Scientist: The target is a glutaredoxin domain-containing protein from Sorghum bicolor: MDRMAKLASERAVVVFTASNCSMGDVVASLLNSLGVNAAVHDLDRDPRGQEMERELASRLGAGAGGRGSPAVPAVFVGGHLVGGTSRVMALHLAGELVPMLKSAGALWL

The starting nanobody, numbered sequentially along its chain, is: QVQLQESGGGLVQPGGSLRLSCAASGSTDDIEFMGWYRQPPGKQREWVATIVADILEIYADSVKGRFAISRDNAKNTVYLQMNDLKPEDTAVYYCNAQQGSHQSWGQGTQVTVSS

Computed backbone of the complex, before any changes:
């Protein structure tokens, strides 16, 4: 069983981050302000963190069109990778983040 | 390159207010986010507030309800209104601009909250 897939499925919203990743804090605070207490997972404190970091960098970089994307933060909703900081902010500004969170059962209203 | 210049720091009594400004210049077209960070004495730099597209404001829990981030209509100056200041708010405050994976930092402005 893929460890990242297991962790990403434990809660409706999971944020993979690192202990000194300020953008992880920004994303977690946004989610909290929307009423979502995301599970936050620090890759630099996980024995398989480097492995997961490489996988996330690949998945996020493949979608970024060649600009080097950081591996963290990486946001999963309903066990599916949504993206990093820029993608999450873009979805929210477009009015798409809250419906996605509701569909995953992360919000009551 | 983006150059960031902070101003507005100083010495203030507990319960007082300060307004910080950050002017961005240079290659500003691809700035995605602007925000404020602070480094308290003997501690690591910590995030304070971020503004996206001059309308989405996001705050650290420790400053919610006391600080307000805003952006000038000209889009290149960001403010941090700091109210009800506490000794714990003493720090060097840094302006930050995010462009993709790249971050630009100002030189910092000292805020000291002391009686």
């Amino acid at each position: 069983m893929d460890r990242m897939a297991k962790l990403a499925s434990e809660r409706a919203v999971v944020v993979f981050t690192a202990s000194n990743c300020s953008m992880g804090d920004v994303v977690a605070s946004l989610l909290n302000s929307l009423g979502v207490n995301a599970a936050v997972h620090d890759l630099d404190r996980d024995p398989r963190g480097q492995e997961m970091e490489r996988e996330l960098a690949s998945r996020l970089g493949a979608g970024a069109g060649g600009r080097g994307s950081p591996a963290v933060p990486a946001v999963f909703v309903g066990g599916h990778l949504v993206g990093g900081t820029s993608r999450v902010m873009a979805l929210h500004l477009a009015g798409e983040l809250v419906p996605m969170l509701k569909s995953a059962g992360a919000l009551w209203l | 390159q983006v150059q960031l210049q902070e101003s507005g720091g100083g010495l203030v009594q507990p319960g007082g207010s300060l307004r910080l400004s950050c002017a961005a210049s240079g290659s500003t077209d691809d700035i995605e986010f602007m925000g404020w960070y602070r480094q308290p004495p003997g501690k690591q730099r910590e995030w304070v507030a971020t503004i996206v597209a001059d309308i989405l404001e996001i705050y650290a829990d420790s400053v919610k309800g006391r600080f307000a981030i805003s952006r000038d209509n000209a889009k290149n100056t960001v403010y941090l209104q700091m109210n009800d200041l506490k000794p714990e708010d003493t720090a060097v405050y840094y302006c930050n601009a995010q462009q993709g994976s790249h971050q630009s930092w100002g030189q910092g402005t000292q805020v000291t909250v002391s009686s």

How does it sit?

Colleague: All structures and binding outcomes here are computed, not measured. The binder's Phe33 rests on the target's helical Thr85, Ser86 and Met89. CDR2 covers Met89, His92 and Leu93, with its Ile58 also reaching Val26, Ser29 and Leu30. Framework Trp47 and Tyr37 meet the target around Val26 and Ser22, while CDR3 touches Met23 and loop residue Pro70.

Scientist: Is F33Y, in CDR1, a weaker or stronger partner for the target?

Colleague: Much weaker, it appears, with no reliable predicted pose. Tyrosine adds only a hydroxyl, so the ring's seat against the target's Thr85, Ser86 and Met89 may be tight.

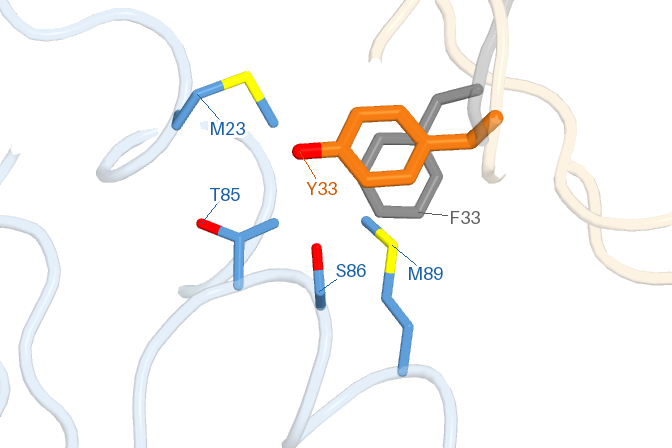
F33Y near Met23, Thr85, Ser86 and Met89, with the old side chain gray, the new orange and target residues blue. Only one of the repeated predictions is pictured each time, with dashes for its possible hydrogen bonds; some don't hold up in repeat predictions, and the text doesn't count them.

Scientist: Does G100R, in CDR3, cost us anything?

Colleague: Yes, predicted binding declines. Glycine grazes the target's Arg67, whereas arginine finds no lasting partner. The binder's Phe33 and Ile58 also shift their packing.

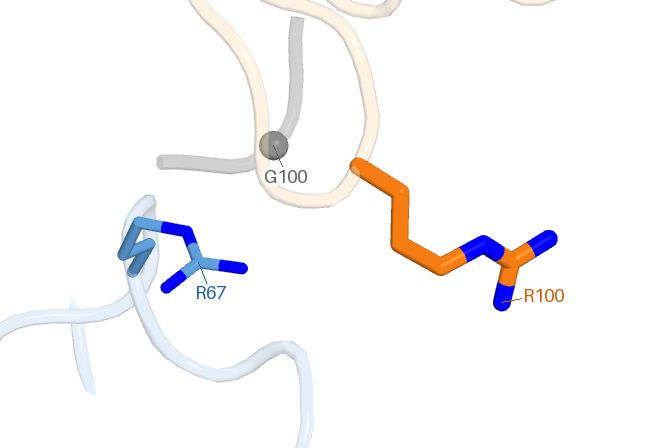
G100R beside target Arg67.

Scientist: I'm tempted to drop the CDR2 pair A53S and I58L. Would we miss a better binder?

Colleague: No, predicted binding falls sharply and the pose becomes uncertain. Ala53 only brushes the target's Leu93, while Ile58 fills a largely hydrophobic patch. Added polarity or altered branching could be responsible.

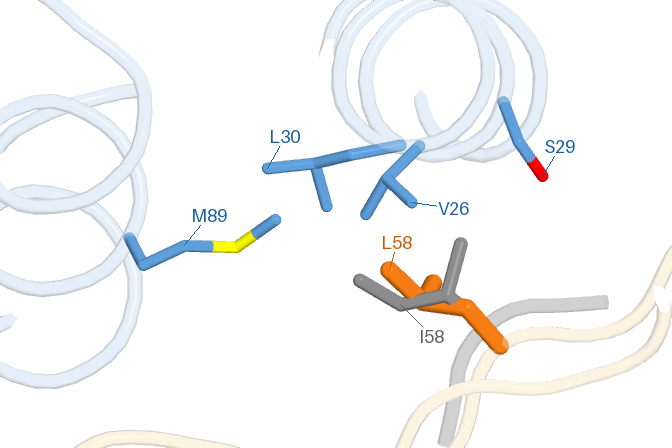
I58L with target Val26, Ser29, Leu30 and Met89.

Scientist: Is G100E worse than our reference, the best design so far?

Colleague: Yes, it is predicted to be worse. Glutamate makes no stable contact with the target's Arg67, and the binder's Phe33 leaves Ser86 and Met89 for Met23. Since both charges fare badly, glycine's smallness or flexibility probably matters.

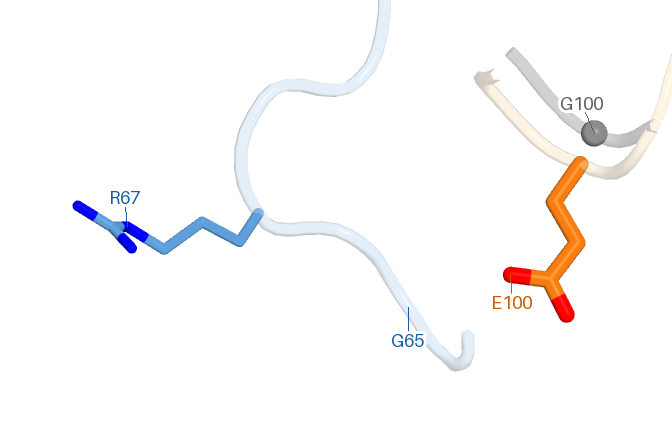
G100E near target Gly65 and Arg67.

Scientist: How does L56S, in CDR2, alter the interaction?

Colleague: It diminishes the modelled interaction. Serine trades packing on the target's His92 and Leu93 for a hydrogen bond to His92. The pose shifts, breaking hydrogen bonds to the target's Ser86 and Ser22. Hydrophobic bulk seems more useful here.

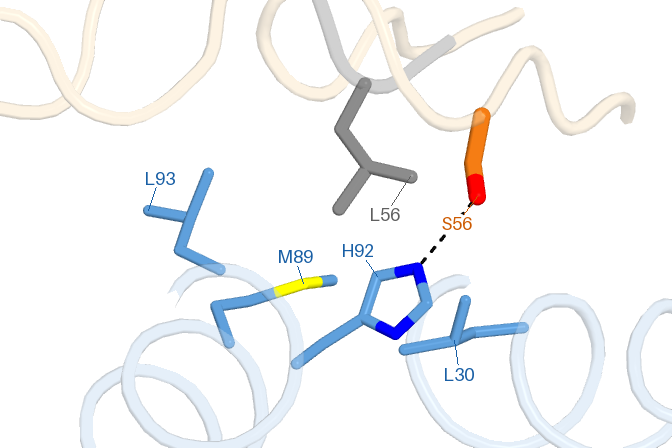
L56S with target Leu30, Met89, His92 and Leu93.

Scientist: How should F33L with I58A rank?

Colleague: Far below the reference in predicted binding, without a trustworthy pose. Both side chains flanking the target's Met89 shrink, so we cannot apportion the loss.

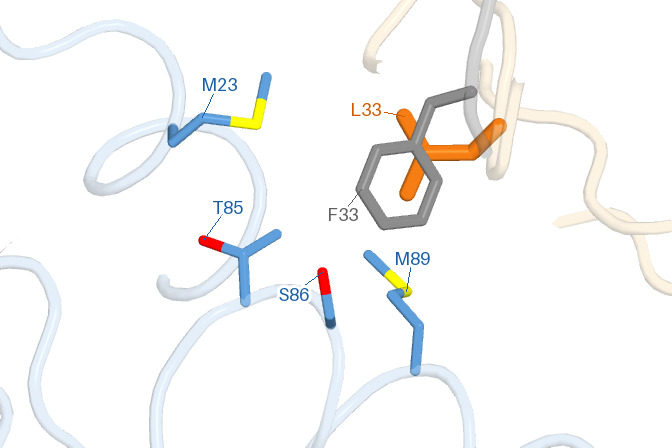
F33L with target Met23, Thr85, Ser86 and Met89.

Scientist: Is D54G in CDR2 with Q103E in CDR3 a weaker or stronger partner?

Colleague: Stronger, it appears, and this becomes the reference. Position 54 stays out of steady contact, but Glu103 hydrogen-bonds to the target's Ser22, which Gln103 does not. The binder's Gln98 bonds there too, Tyr37 switches to that serine's backbone, and Phe33 gains Met23. The polar network may help, though neither substitution is tested alone.

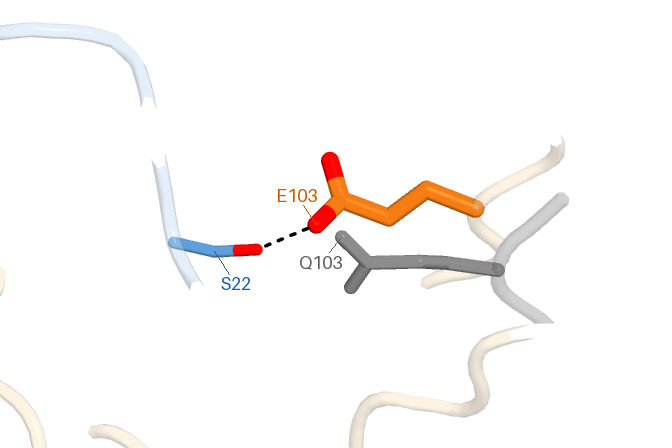
Q103E beside target Ser22.

Scientist: Does F33L with Q98W, in CDR3, cost us anything?

Colleague: Yes, a large loss is predicted. Leucine only skims the surface that phenylalanine covers. Tryptophan packs against the target's Met23, Thr85 and Ser86 but gives up glutamine's hydrogen bond to Ser22. A ring supplied from elsewhere apparently fails to compensate.

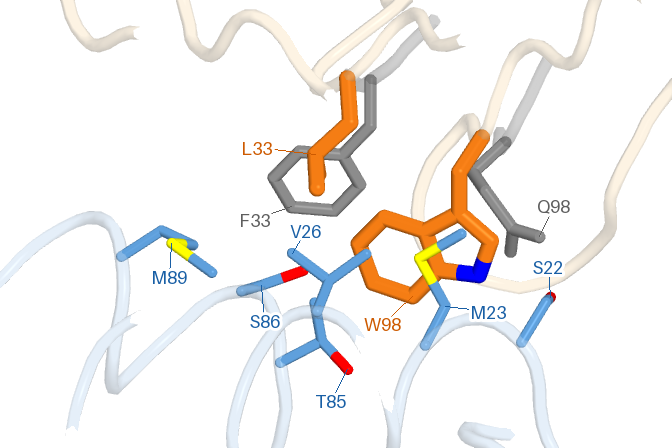
F33L and Q98W with target Ser22, Met23, Val26, Thr85, Ser86 and Met89.

Scientist: I'm tempted to drop A53F with I55V, both in CDR2. Would we miss a better binder?

Colleague: Yes, keep it as the new reference; it is predicted to bind better. Phe53 spreads over the target's Met89, Ala90 and Leu93, where alanine hardly reaches. Val55 eases off Leu93, the binder's Leu56 releases His92, and Gln99 gains the target's Arg67. Covering the hydrophobic helix face plausibly helps, but the substitutions come together.

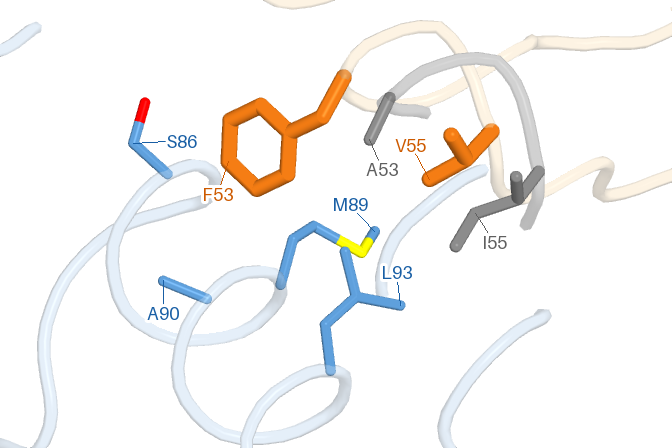
A53F and I55V with target Ser86, Met89, Ala90 and Leu93.

Scientist: Is F53W with I58M worse than the reference?

Colleague: Yes, by prediction. Tryptophan touches the same target residues as phenylalanine, and methionine adds Val26 and Ser29 to isoleucine's present contacts, Leu30 and Met89. The contacts don't explain this decline.

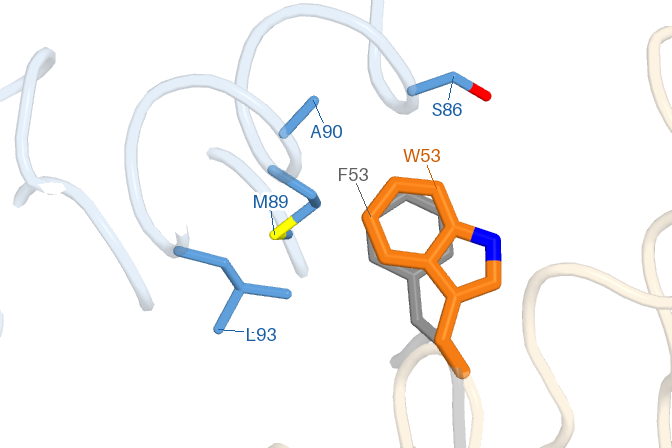
F53W with target Ser86, Met89, Ala90 and Leu93.

Scientist: How does F53D alter the interaction?

Colleague: The predicted interaction is diminished. Aspartate abandons the target's Met89 and Ala90 and scarcely reaches Leu93, while CDR3 loses contacts with Arg67. A short, charged group seems a poor cover for this nonpolar surface.

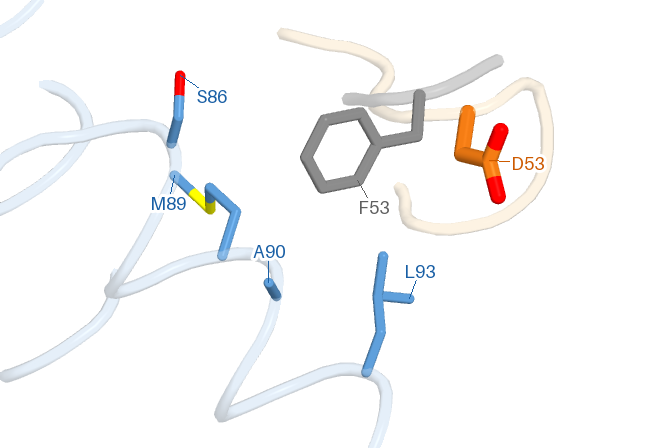
F53D with target Ser86, Met89, Ala90 and Leu93.

Scientist: How should F33W with S101D, in CDR3, rank?

Colleague: Far below the reference, with no dependable pose predicted. Tryptophan may crowd phenylalanine's site. Alternatively, aspartate may disrupt serine's hydrogen bond to the backbone of target Arg67 and its packing on Ser69 and Pro70.

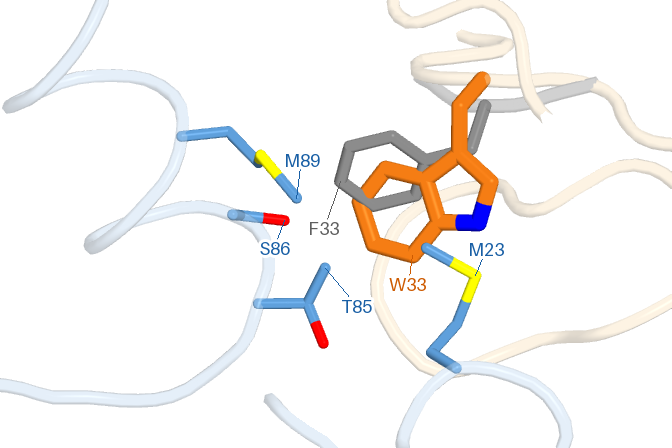
F33W laid onto the earlier design's pose, with target Met23, Thr85, Ser86 and Met89.

Scientist: Is I58D a weaker or stronger partner?

Colleague: Far weaker, it appears, and the model finds no convincing pose. Isoleucine lies against the target's Leu30 and Met89, where burying a carboxylate is probably costly.

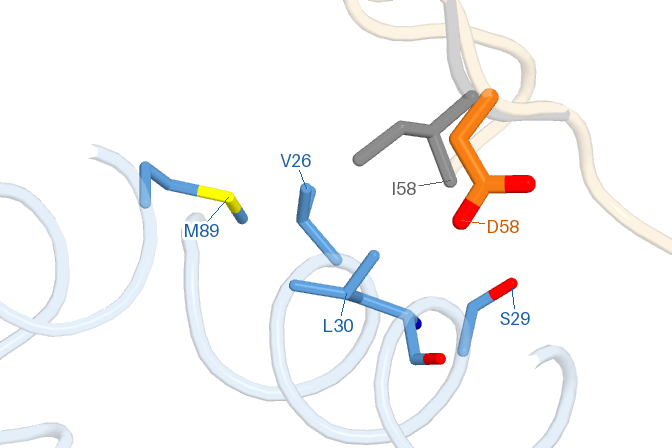
I58D laid onto the earlier design's pose, with target Val26, Ser29, Leu30 and Met89.

Scientist: Does F33L with T50I, in CDR2, cost us anything?

Colleague: Yes, predicted binding drops steeply. Ile50 adds the target's Met23 to threonine's contact with Val26, but Leu33 keeps only Met23, and the binder's Tyr37 and Gln98 lose their bonds to Ser22. Every F33L variant fares badly, which implicates it without isolating it.

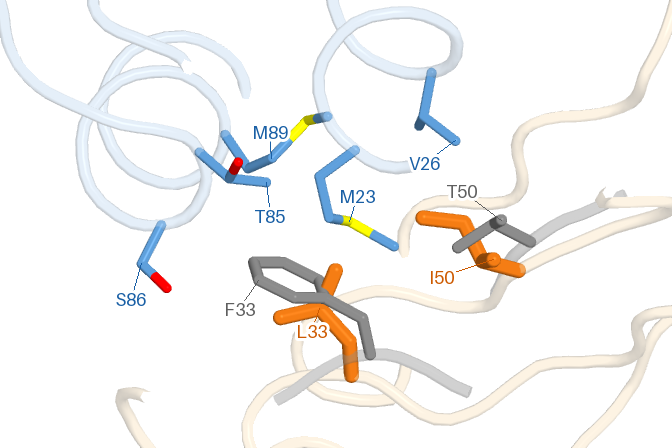
F33L and T50I with target Met23, Val26, Thr85, Ser86 and Met89.

Scientist: I'm tempted to drop I58M on its own. Would we miss a better binder?

Colleague: Yes, predicted binding improves, and it becomes the reference. Methionine keeps the target's Leu30 and Met89 and adds Val26 and Ser29, perhaps because its flexible chain fits between the helices. That points to F53W as the liability in the earlier pairing.

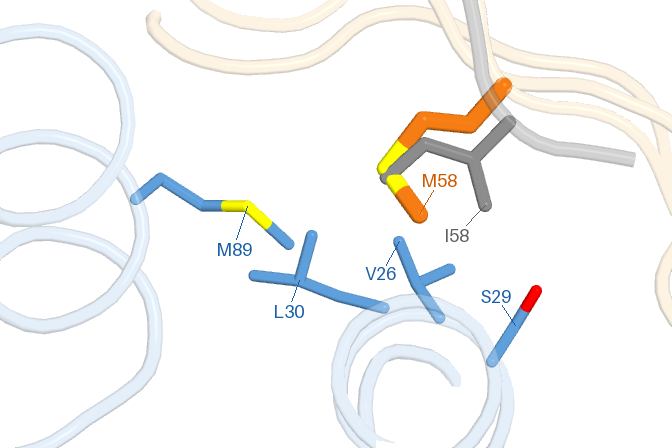
I58M with target Val26, Ser29, Leu30 and Met89.

Scientist: Is L56A worse than the reference?

Colleague: Yes, far worse in the prediction, with no settled pose. Alanine is probably too short to replace leucine's packing on the target's Leu93, consistent with the serine round.

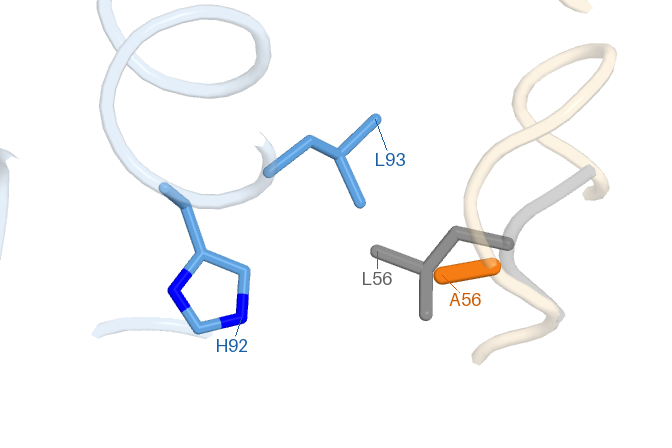
L56A laid onto the earlier design's pose, with target His92 and Leu93.

Scientist: How does H102D, in CDR3, alter the interaction?

Colleague: It enhances the predicted interaction, so we keep it. Histidine only grazes the target's Arg67, whereas aspartate forms a salt bridge with it, and the binder's Ser101 gains a backbone-to-backbone hydrogen bond there. Placement seems crucial, since glutamate at 100 makes no such bridge.

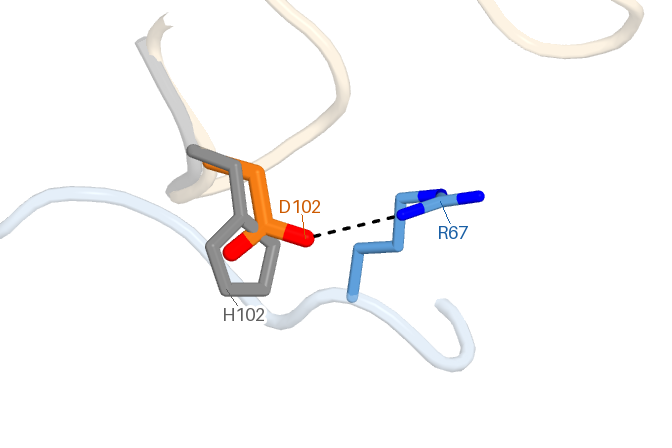
H102D beside target Arg67.

Scientist: Which design is best overall?

Colleague: The one carrying A53F, D54G, I55V, I58M, H102D and Q103E. It has a confident modelled interface and is predicted to bind far better than the start: QVQLQESGGGLVQPGGSLRLSCAASGSTDDIEFMGWYRQPPGKQREWVATIVFGVLEMYADSVKGRFAISRDNAKNTVYLQMNDLKPEDTAVYYCNAQQGSDESWGQGTQVTVSS

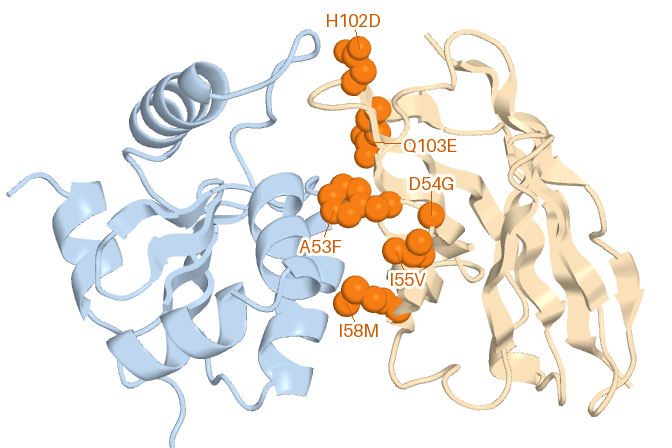
The final complex, with the target pale blue, the binder pale orange and side chains that differ from the start as orange spheres.

Scientist: What does this target want from a binder?

Colleague: The predictions favor well-fitted hydrophobic side chains on its helices: phenylalanine at binder position 33 against Met23, Thr85, Ser86 and Met89, phenylalanine at 53 over Met89, Ala90 and Leu93, leucine at 56 on Leu93, and methionine at 58 reaching from Val26 to Met89. On its loops they favor polar partners, with the binder's Asp102 and Ser101 engaging Arg67, and Tyr37 and probably Glu103 holding Ser22. They disfavor replacing the binder's Phe33, even with tyrosine, putting aspartate at 53 or 58, enlarging 53 to tryptophan, shrinking 56, or swapping Gly100 for a long charged side chain.